# Mutations in a minibinder designed against RNAP delta factor

The target was RNAP delta factor from Metamycoplasma, or possibly one domain of it.

Target sequence: MNTMVDVARKALKANQDQEFHTLFETVKSELFNRWKEESNPSLTDEELLEIKRGELYKLLTIDGHFYRNDDGTWTTIRPEI

Starting binder sequence: MNLSREQLEKFVNRLAEKMKKMGIISPKAKEKFKKELLKAFEKKPPKNVYEIMMAVFDVLKIVDPKALYNPGSGGEIFFLMREVLKEVLGE

Structure prediction before any mutation:
């Protein structure tokens, strides 16, 4: 089972330094059907996507394996000290 | 997007108040959150909703980091900031 973090990590390892919205579209493309199956059926697709956008961003912020560049793009490559 | 200083102040004030009322941030963190978020927007005016999201989460991580560890908080915060932004832009 791939989590949002797993998918995001693989996407960045293939192409580093992605803007968040690009990274999210990759995560969505892989996980959207599962999200629909697991979510409250009364949610519209747009409501579900907004929830997942916010949650993915939070997870990137707190996970500890993602780093945000000065230009706002994301990477998995730890900056040097 | 190109928000005026007045719009940014309205956004910051309303977001912080709603987050406090909903229990998302501690009451003691509200004023610090407002101050730091406005300061962040003054330093780098946001160009889109994602830059607003980045600033909100950056400031929250410093001011009241426990809010980020509640399950589902990312979606809740993003929904709320979108709602507040729409209100401010509609005025």
């Amino acid at each position: 089972m791939n989590t949002m973090v797993d998918v995001a990590r693989k996407a960045l390892k293939a192409n580093q330094d992605q803007e968040f919205h690009t990274l999210f579209e990759t995560v969505k493309s892989e996980l959207f059907n599962r999200w629909k199956e697991e979510s409250n059926p009364s949610l519209t697709d747009e409501e579900l996507l907004e929830i997942k956008r916010g949650e993915l961003y939070k997870l990137l912020t707190i996970d500890g394996h993602f780093y945000r560049n000065d230009d706002g793009t994301w990477t998995t490559i730890r900056p040097e000290i | 997007m190109n928000l005026s200083r007045e719009q940014l102040e309205k956004f910051v004030n309303r977001l912080a108040e709603k987050m406090k009322k909903m229990g998302i941030i501690s009451p003691k963190a509200k004023e610090k959150f407002k101050k730091e978020l406005l300061k962040a927007f003054e330093k780098k005016p946001p160009k889109n909703v994602y830059e607003i999201m980045m600033a909100v989460f950056d400031v929250l991580k410093i001011v009241d980091p426990k809010a980020l560890y509640n399950p589902g908080s990312g979606g809740e915060i993003f929904f709320l900031m979108r709602e507040v932004l729409k209100e401010v832009l509609g005025e």

All structures described here, and every gain, loss or lack of change in binding, were computed rather than measured.

(1) The Lys61Asn, Gly74Asn and Gly75Val candidate was predicted to associate with the target less readily than the starting design, which remained the incumbent. Binder Lys61 had hydrogen-bonded to the backbone of target Thr61, and the Gly74 backbone to target Glu55, while Gly75 had grazed target Ile51, Gly54 and Glu55. The candidate could not be placed reliably, so crowding at the former glycines was only a possible explanation.

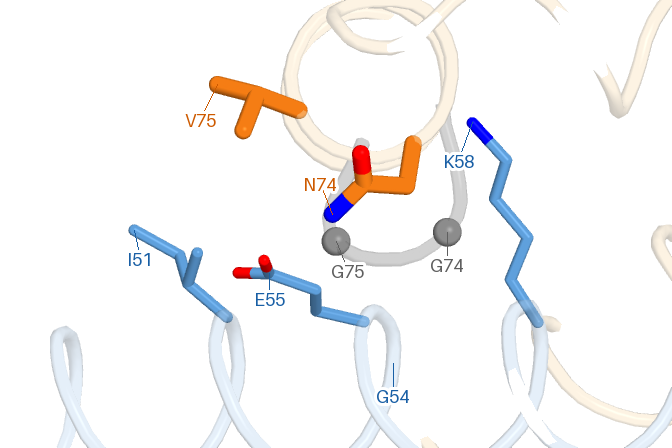
Gly74Asn and Gly75Val near target Ile51, Gly54, Glu55 and Lys58, with old side chains gray, new ones orange and target residues blue. The close-ups each come from a single predicted structure, whose polar contacts are dashed; the text follows the consensus of the predictions, so the two can differ.

(2) Taken on its own, Lys61Leu appeared neutral for predicted binding and was not retained. Leucine, whose side chain cannot form hydrogen bonds, lost the bond to target Thr61 and only brushed that residue. The backbones of binder Gly72, Ser73 and Gly75 gained hydrogen bonds to target Glu55, which may have offset the loss.

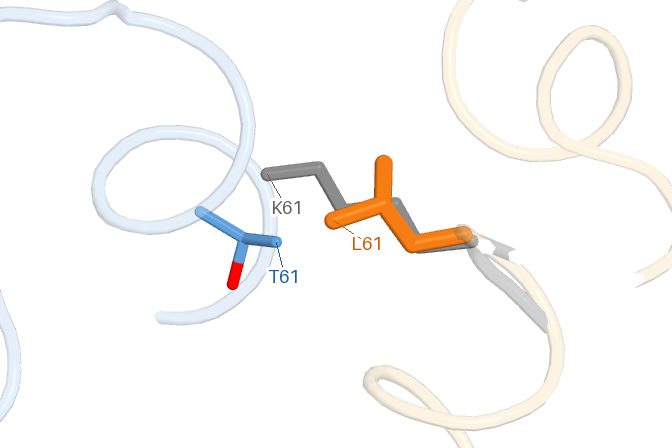
Lys61Leu beside target Thr61.

(3) In the Met22Glu, Met54Phe and Tyr69Leu mutant, modelled binding was diminished, and the incumbent stood. Binder Met54 had rested against target Tyr57 and Arg68, and Tyr69 against target Ile62, whereas Met22 in helix 1 had made no lasting contact. With no dependable model of the new complex, the decline could not be assigned to any one mutation.

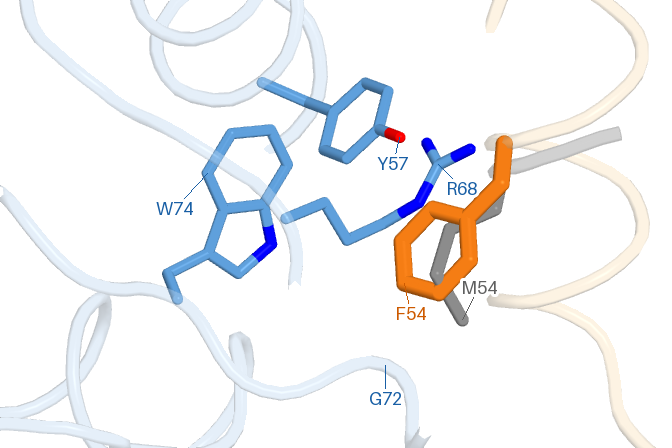
Met54Phe among target Tyr57, Arg68, Gly72 and Trp74.

(4) With Asp58Trp, Asn70Asp and Phe79His, predicted affinity held roughly level, and the incumbent was kept. Binder position 58 exchanged its salt bridge to target Arg68 for slight contact with target Thr61, but binder Glu51 took over the bridge, perhaps compensating. Position 70 kept its backbone hydrogen bond to target Lys58. His79 lost the packing that phenylalanine had made with target Glu47, Glu50 and Ile51, suggesting that those contacts were dispensable in this setting.

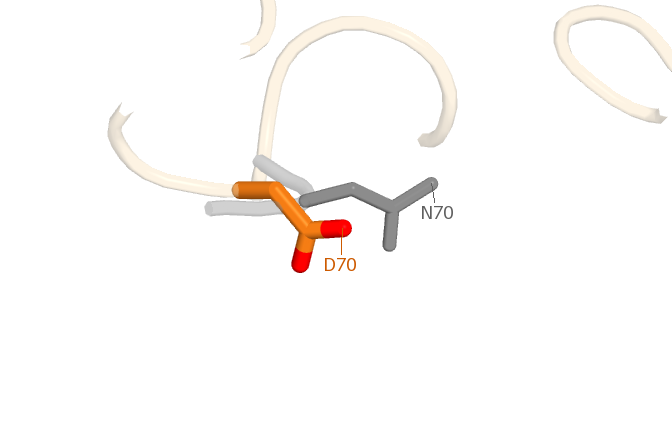
Asn70Asp, with the old binder laid onto the new pose and no target residue close enough to draw.

(5) Tyr50Glu, Met53Phe and Met54Phe would, on this prediction, make binding much stronger, and the candidate became the incumbent. All three lay in binder helix 3. Position 50 gave up target Phe20, His21 and Arg53 for target Tyr57, while position 53 kept that tyrosine and lost target Phe20. Where Met54 had met target Tyr57 and Arg68, Phe54 reached target Phe20, Tyr57, Leu60 and Trp74. A rigid ring plausibly suited this largely aromatic patch, although the mutations were not separated and Met54Phe had also been part of the unfavorable candidate 3.

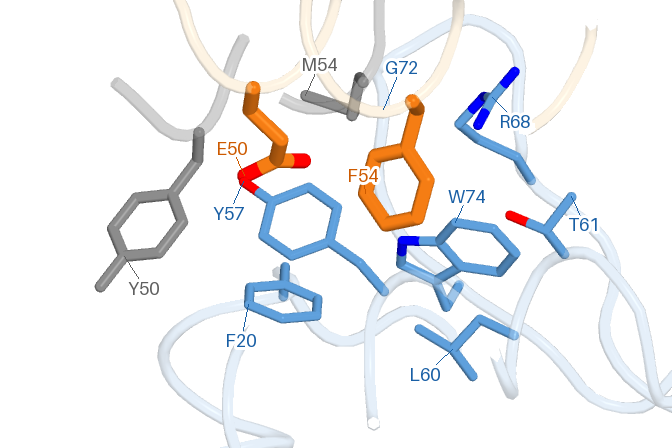
Met54Phe and Tyr50Glu with target Phe20, Tyr57, Leu60, Arg68 and Trp74.

(6) Phe78Leu appeared to improve computed binding and was carried forward. In binder helix 5, leucine preserved the packing against target Arg53, Gly54 and Tyr57 but no longer reached target Glu50. Elsewhere, binder Lys61 gained packing against target Thr61, binder Glu50 left target Tyr57, and binder Arg82 approached the like-charged target Arg53. The smaller side chain may have fitted the target helix more comfortably, but the contacts did not clearly explain the gain.

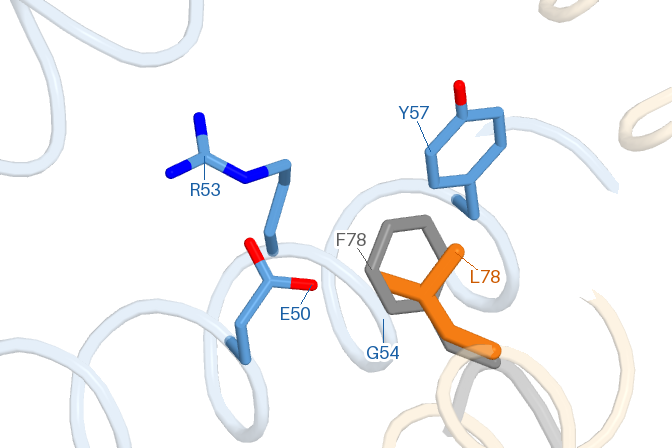
Phe78Leu beside target Glu50, Arg53, Gly54 and Tyr57.

(7) The Lys61Leu variant of the new incumbent was predicted to associate about as readily as its parent and was not adopted. Leucine kept lysine's packing against target Thr61 but lost the hydrogen bond to its backbone. As in candidate 2, that bond seemed to contribute little.

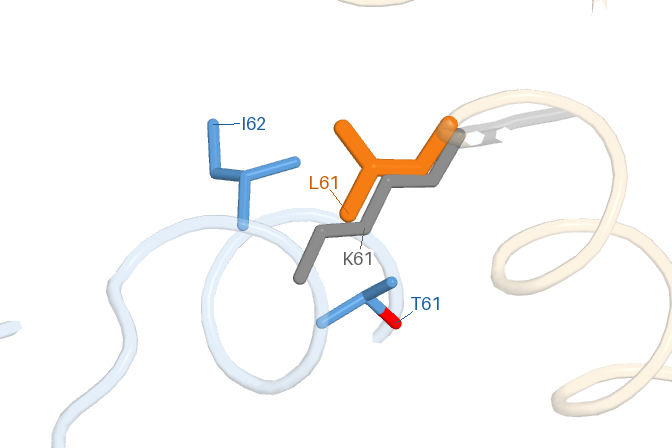
Lys61Leu with target Thr61 and Ile62.

(8) Taken together, Phe57Trp, Asn70Leu and Gly74Ser strongly disfavored predicted binding and were discarded. Binder Phe57 had lain against target Tyr57, Lys58 and Thr61, while the backbones of Asn70 and Gly74 had bonded to target Lys58 and Glu55, respectively. No trustworthy arrangement emerged for the candidate. The larger ring or the side chain added at the glycine might have obstructed close approach, but neither was tested alone.

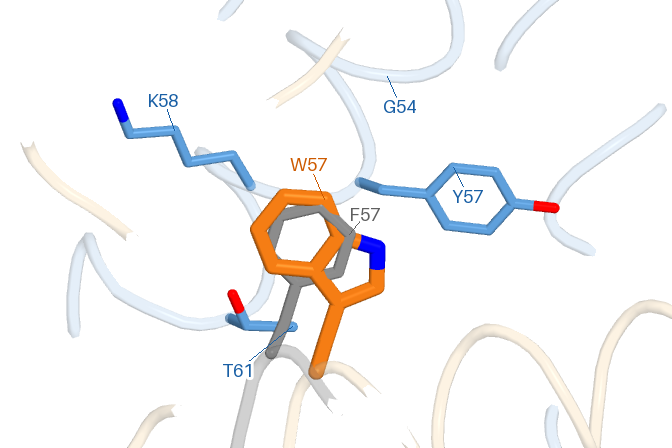
Phe57Trp near target Gly54, Tyr57, Lys58 and Thr61.

(9) In the Phe54Met, Asp58Tyr and Asn70Tyr mutant, computed binding was greatly diminished, leaving the incumbent in place. Binder Phe54 had contacted target Phe20, Tyr57, Leu60, Arg68 and Trp74, of which methionine retained only Arg68 and Trp74. Position 58 traded its salt bridge with target Arg68 for packing and a hydrogen bond at target Thr61, with binder Glu51 again taking up the bridge. Tyr70 lost the backbone bond to target Lys58. Poorer filling of the aromatic patch was a plausible contributor.

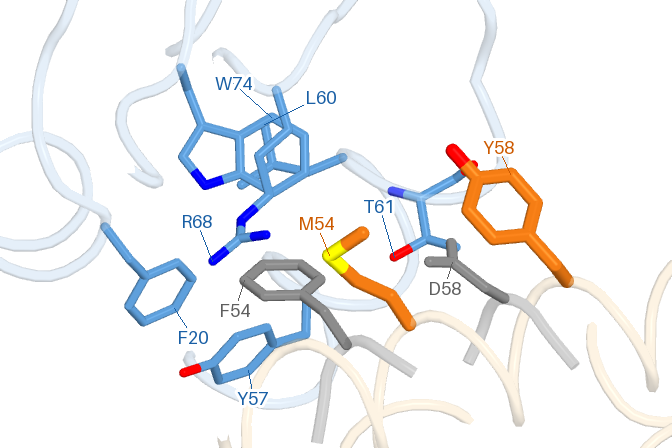
Phe54Met and Asp58Tyr with target Phe20, Tyr57, Leu60, Thr61, Arg68 and Trp74.

(10) As a result of Phe57Leu, predicted affinity fell sharply, so phenylalanine was kept. Leucine still touched target Tyr57 and Thr61 but lost target Lys58. One helical turn away, binder Phe54 also lost target Phe20 and Leu60. This single mutation suggested that hydrophobicity was not enough at position 57, where the ring may both cover the target helix and help seat its neighbor.

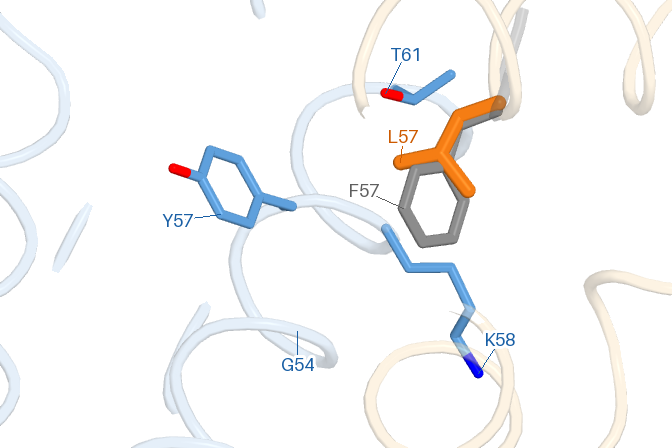
Phe57Leu near target Gly54, Tyr57, Lys58 and Thr61.

(11) Phe53Tyr, Phe57Glu and Gly72Tyr were expected to make binding much weaker and were not retained. Binder Phe53 had packed against target Tyr57, Phe57 against target Tyr57, Lys58 and Thr61, and the Gly72 backbone had bonded to target Glu55. The new complex was too uncertain for its contacts to be read. Losing the ring at position 57 was a likely cost, given candidate 10, and replacing the loop glycine may have added strain.

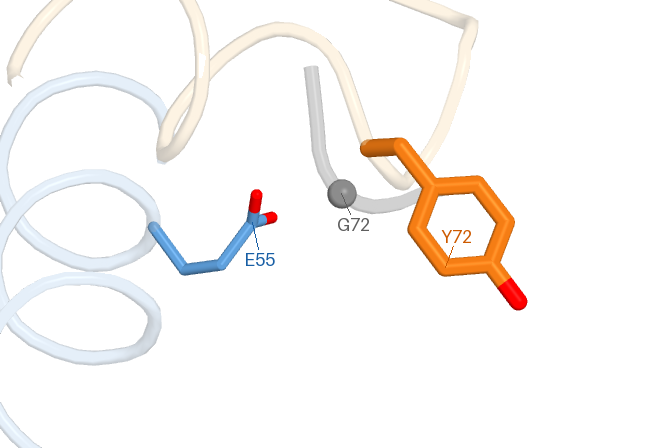
Gly72Tyr beside target Glu55, with the variant laid onto the earlier design's pose.

(12) Lys44Arg appeared to have essentially no effect on modelled binding, and the incumbent stood. Lysine and arginine alike made only glancing contact with target Asp70 from this binder loop. The result was consistent with a charge-preserving exchange at the edge of the interface.

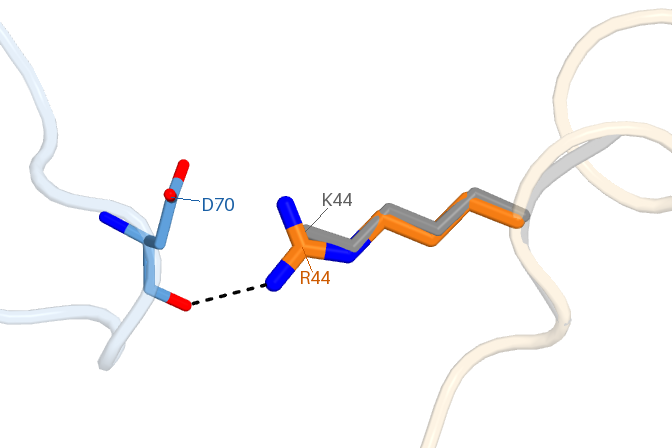
Lys44Arg beside target Asp70.

(13) The Phe54Asn, Gly72Ala and Ser73Gly candidate was predicted to associate far less readily than the incumbent and was dropped. Binder Asn54 kept only target Arg68, leaving the hydrophobic patch. The backbone bond from position 72 moved from target Glu55 to Lys58, position 73 lost its bonds to both, and binder Gly74 lost its bond to target Glu55. Lost packing and the disturbed hydrogen bonds could each have contributed.

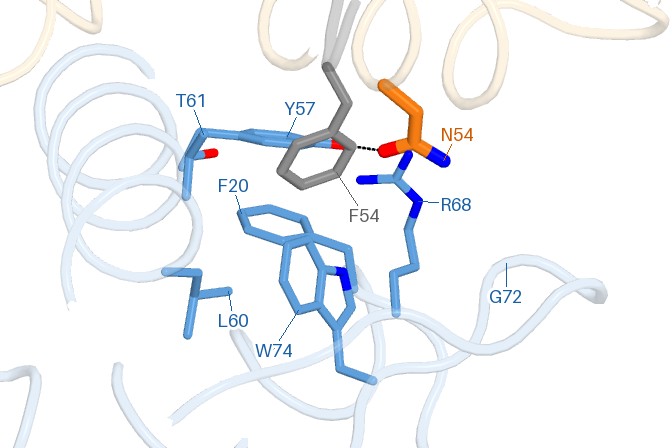
Phe54Asn among target Phe20, Tyr57, Leu60, Arg68 and Trp74.

(14) Taken on its own, Phe54Asn disfavored predicted binding and was rejected. Asparagine again retained target Arg68 but lost target Phe20, Tyr57, Leu60 and Trp74, presumably because a small polar amide matched that surface poorly. The decline was milder than in candidate 13, suggesting that the mutations at binder positions 72 and 73 had together carried an additional cost.

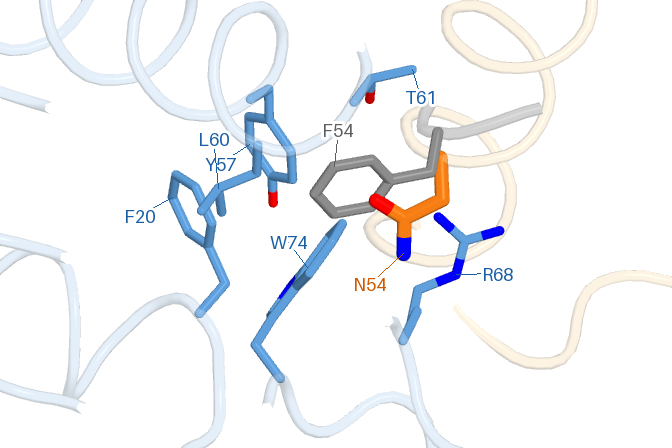
Phe54Asn with target Phe20, Tyr57, Leu60, Thr61, Arg68 and Trp74.

(15) In the Glu51Asp, Lys61Leu and Asn70Ile mutant, computed binding was enhanced, and all three mutations entered the incumbent. Binder Glu51 had lacked a stable partner, whereas the shorter aspartate formed a salt bridge with target Arg68. Leu61 lost the bond to target Thr61 and only skimmed it and Ile62. Ile70 kept the backbone bond to target Lys58, and binder Tyr69 regained target Ile62. Since Lys61Leu alone had been neutral, the gain probably involved one or both of the other mutations.

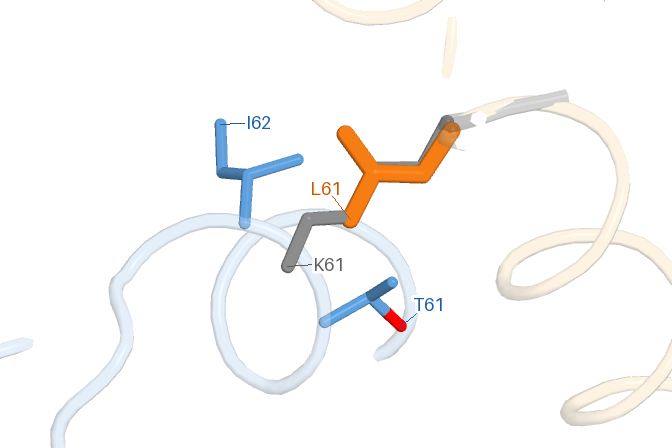
Lys61Leu near target Thr61 and Ile62.

(16) With Lys44Arg, Glu50Val and Leu61Arg, predicted affinity was about unchanged, and the incumbent remained. Binder Arg44 turned a marginal contact with target Asp70 into packing and a salt bridge, and Arg61 lay more fully against target Thr61 and Ile62. Val50 touched target Phe20 as glutamate had. The added contacts brought no evident benefit, perhaps because removing water from charged groups offset them.

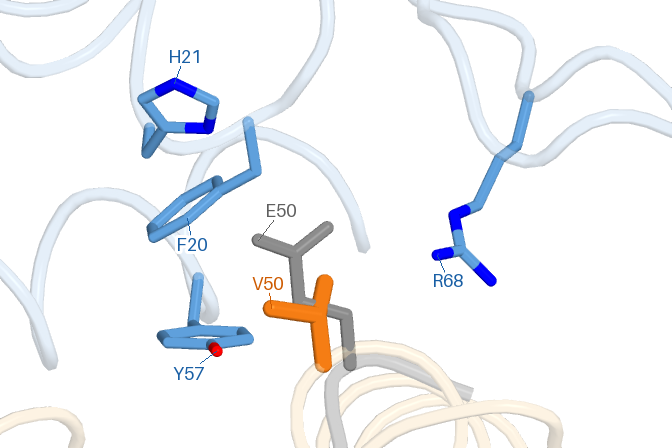
Glu50Val with target Phe20, His21, Tyr57 and Arg68.

(17) Glu50Arg, Gly74Gln and Gly75Lys appeared to impair modelled binding severely and were discarded. Binder Glu50 had rested on target Phe20, and both glycines had hydrogen-bonded through their backbones to target Glu55. The candidate had no reliable placement. As in candidates 1 and 8, side chains added near the start of helix 5 may have blocked its approach, although other mutations were present each time.

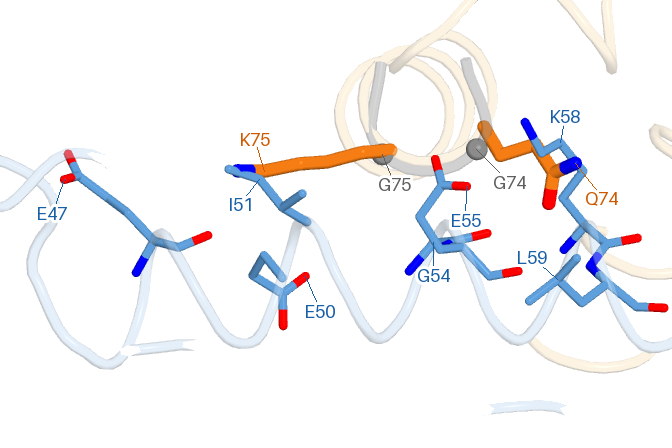
Gly75Lys and Gly74Gln near target Ile51, Gly54, Glu55 and Lys58, with the variant laid onto the earlier design's pose.

Candidate 15 was the best design overall, with a confidently modelled interface and far better predicted binding than the start. It carried Tyr50Glu, Glu51Asp, Met53Phe, Met54Phe, Lys61Leu, Asn70Ile and Phe78Leu.

Final binder sequence: MNLSREQLEKFVNRLAEKMKKMGIISPKAKEKFKKELLKAFEKKPPKNVEDIFFAVFDVLLIVDPKALYIPGSGGEILFLMREVLKEVLGE

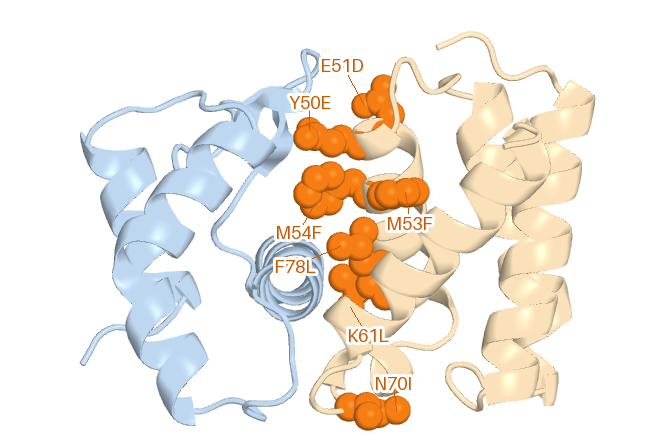
The whole final complex, with the target pale blue, the binder pale orange and side chains that differ from the start as orange spheres.

The predictions favored an aromatic face on binder helix 3: Phe54 against target Phe20, Tyr57, Leu60, Arg68 and Trp74, Phe57 across target Tyr57, Lys58 and Thr61, and, on less direct evidence, Phe53 beside target Tyr57. Leucine was preferred to phenylalanine at binder position 78, facing target Arg53, Gly54 and Tyr57. Around this core, the favored design offered Asp51 to target Arg68, Arg82 to target Glu50, hydrogen bonds from Ser73 and the backbones of Leu68 and Ile70 to target Lys58, and backbone bonds from Gly74 and Gly75 to target Glu55.

Binder positions 44 and 61 tolerated some variation, and extra contacts there brought no evident gain. The predictions argued against smaller or polar replacements for binder Phe54 and Phe57 and, more tentatively, against adding side chains at glycines 72, 74 and 75.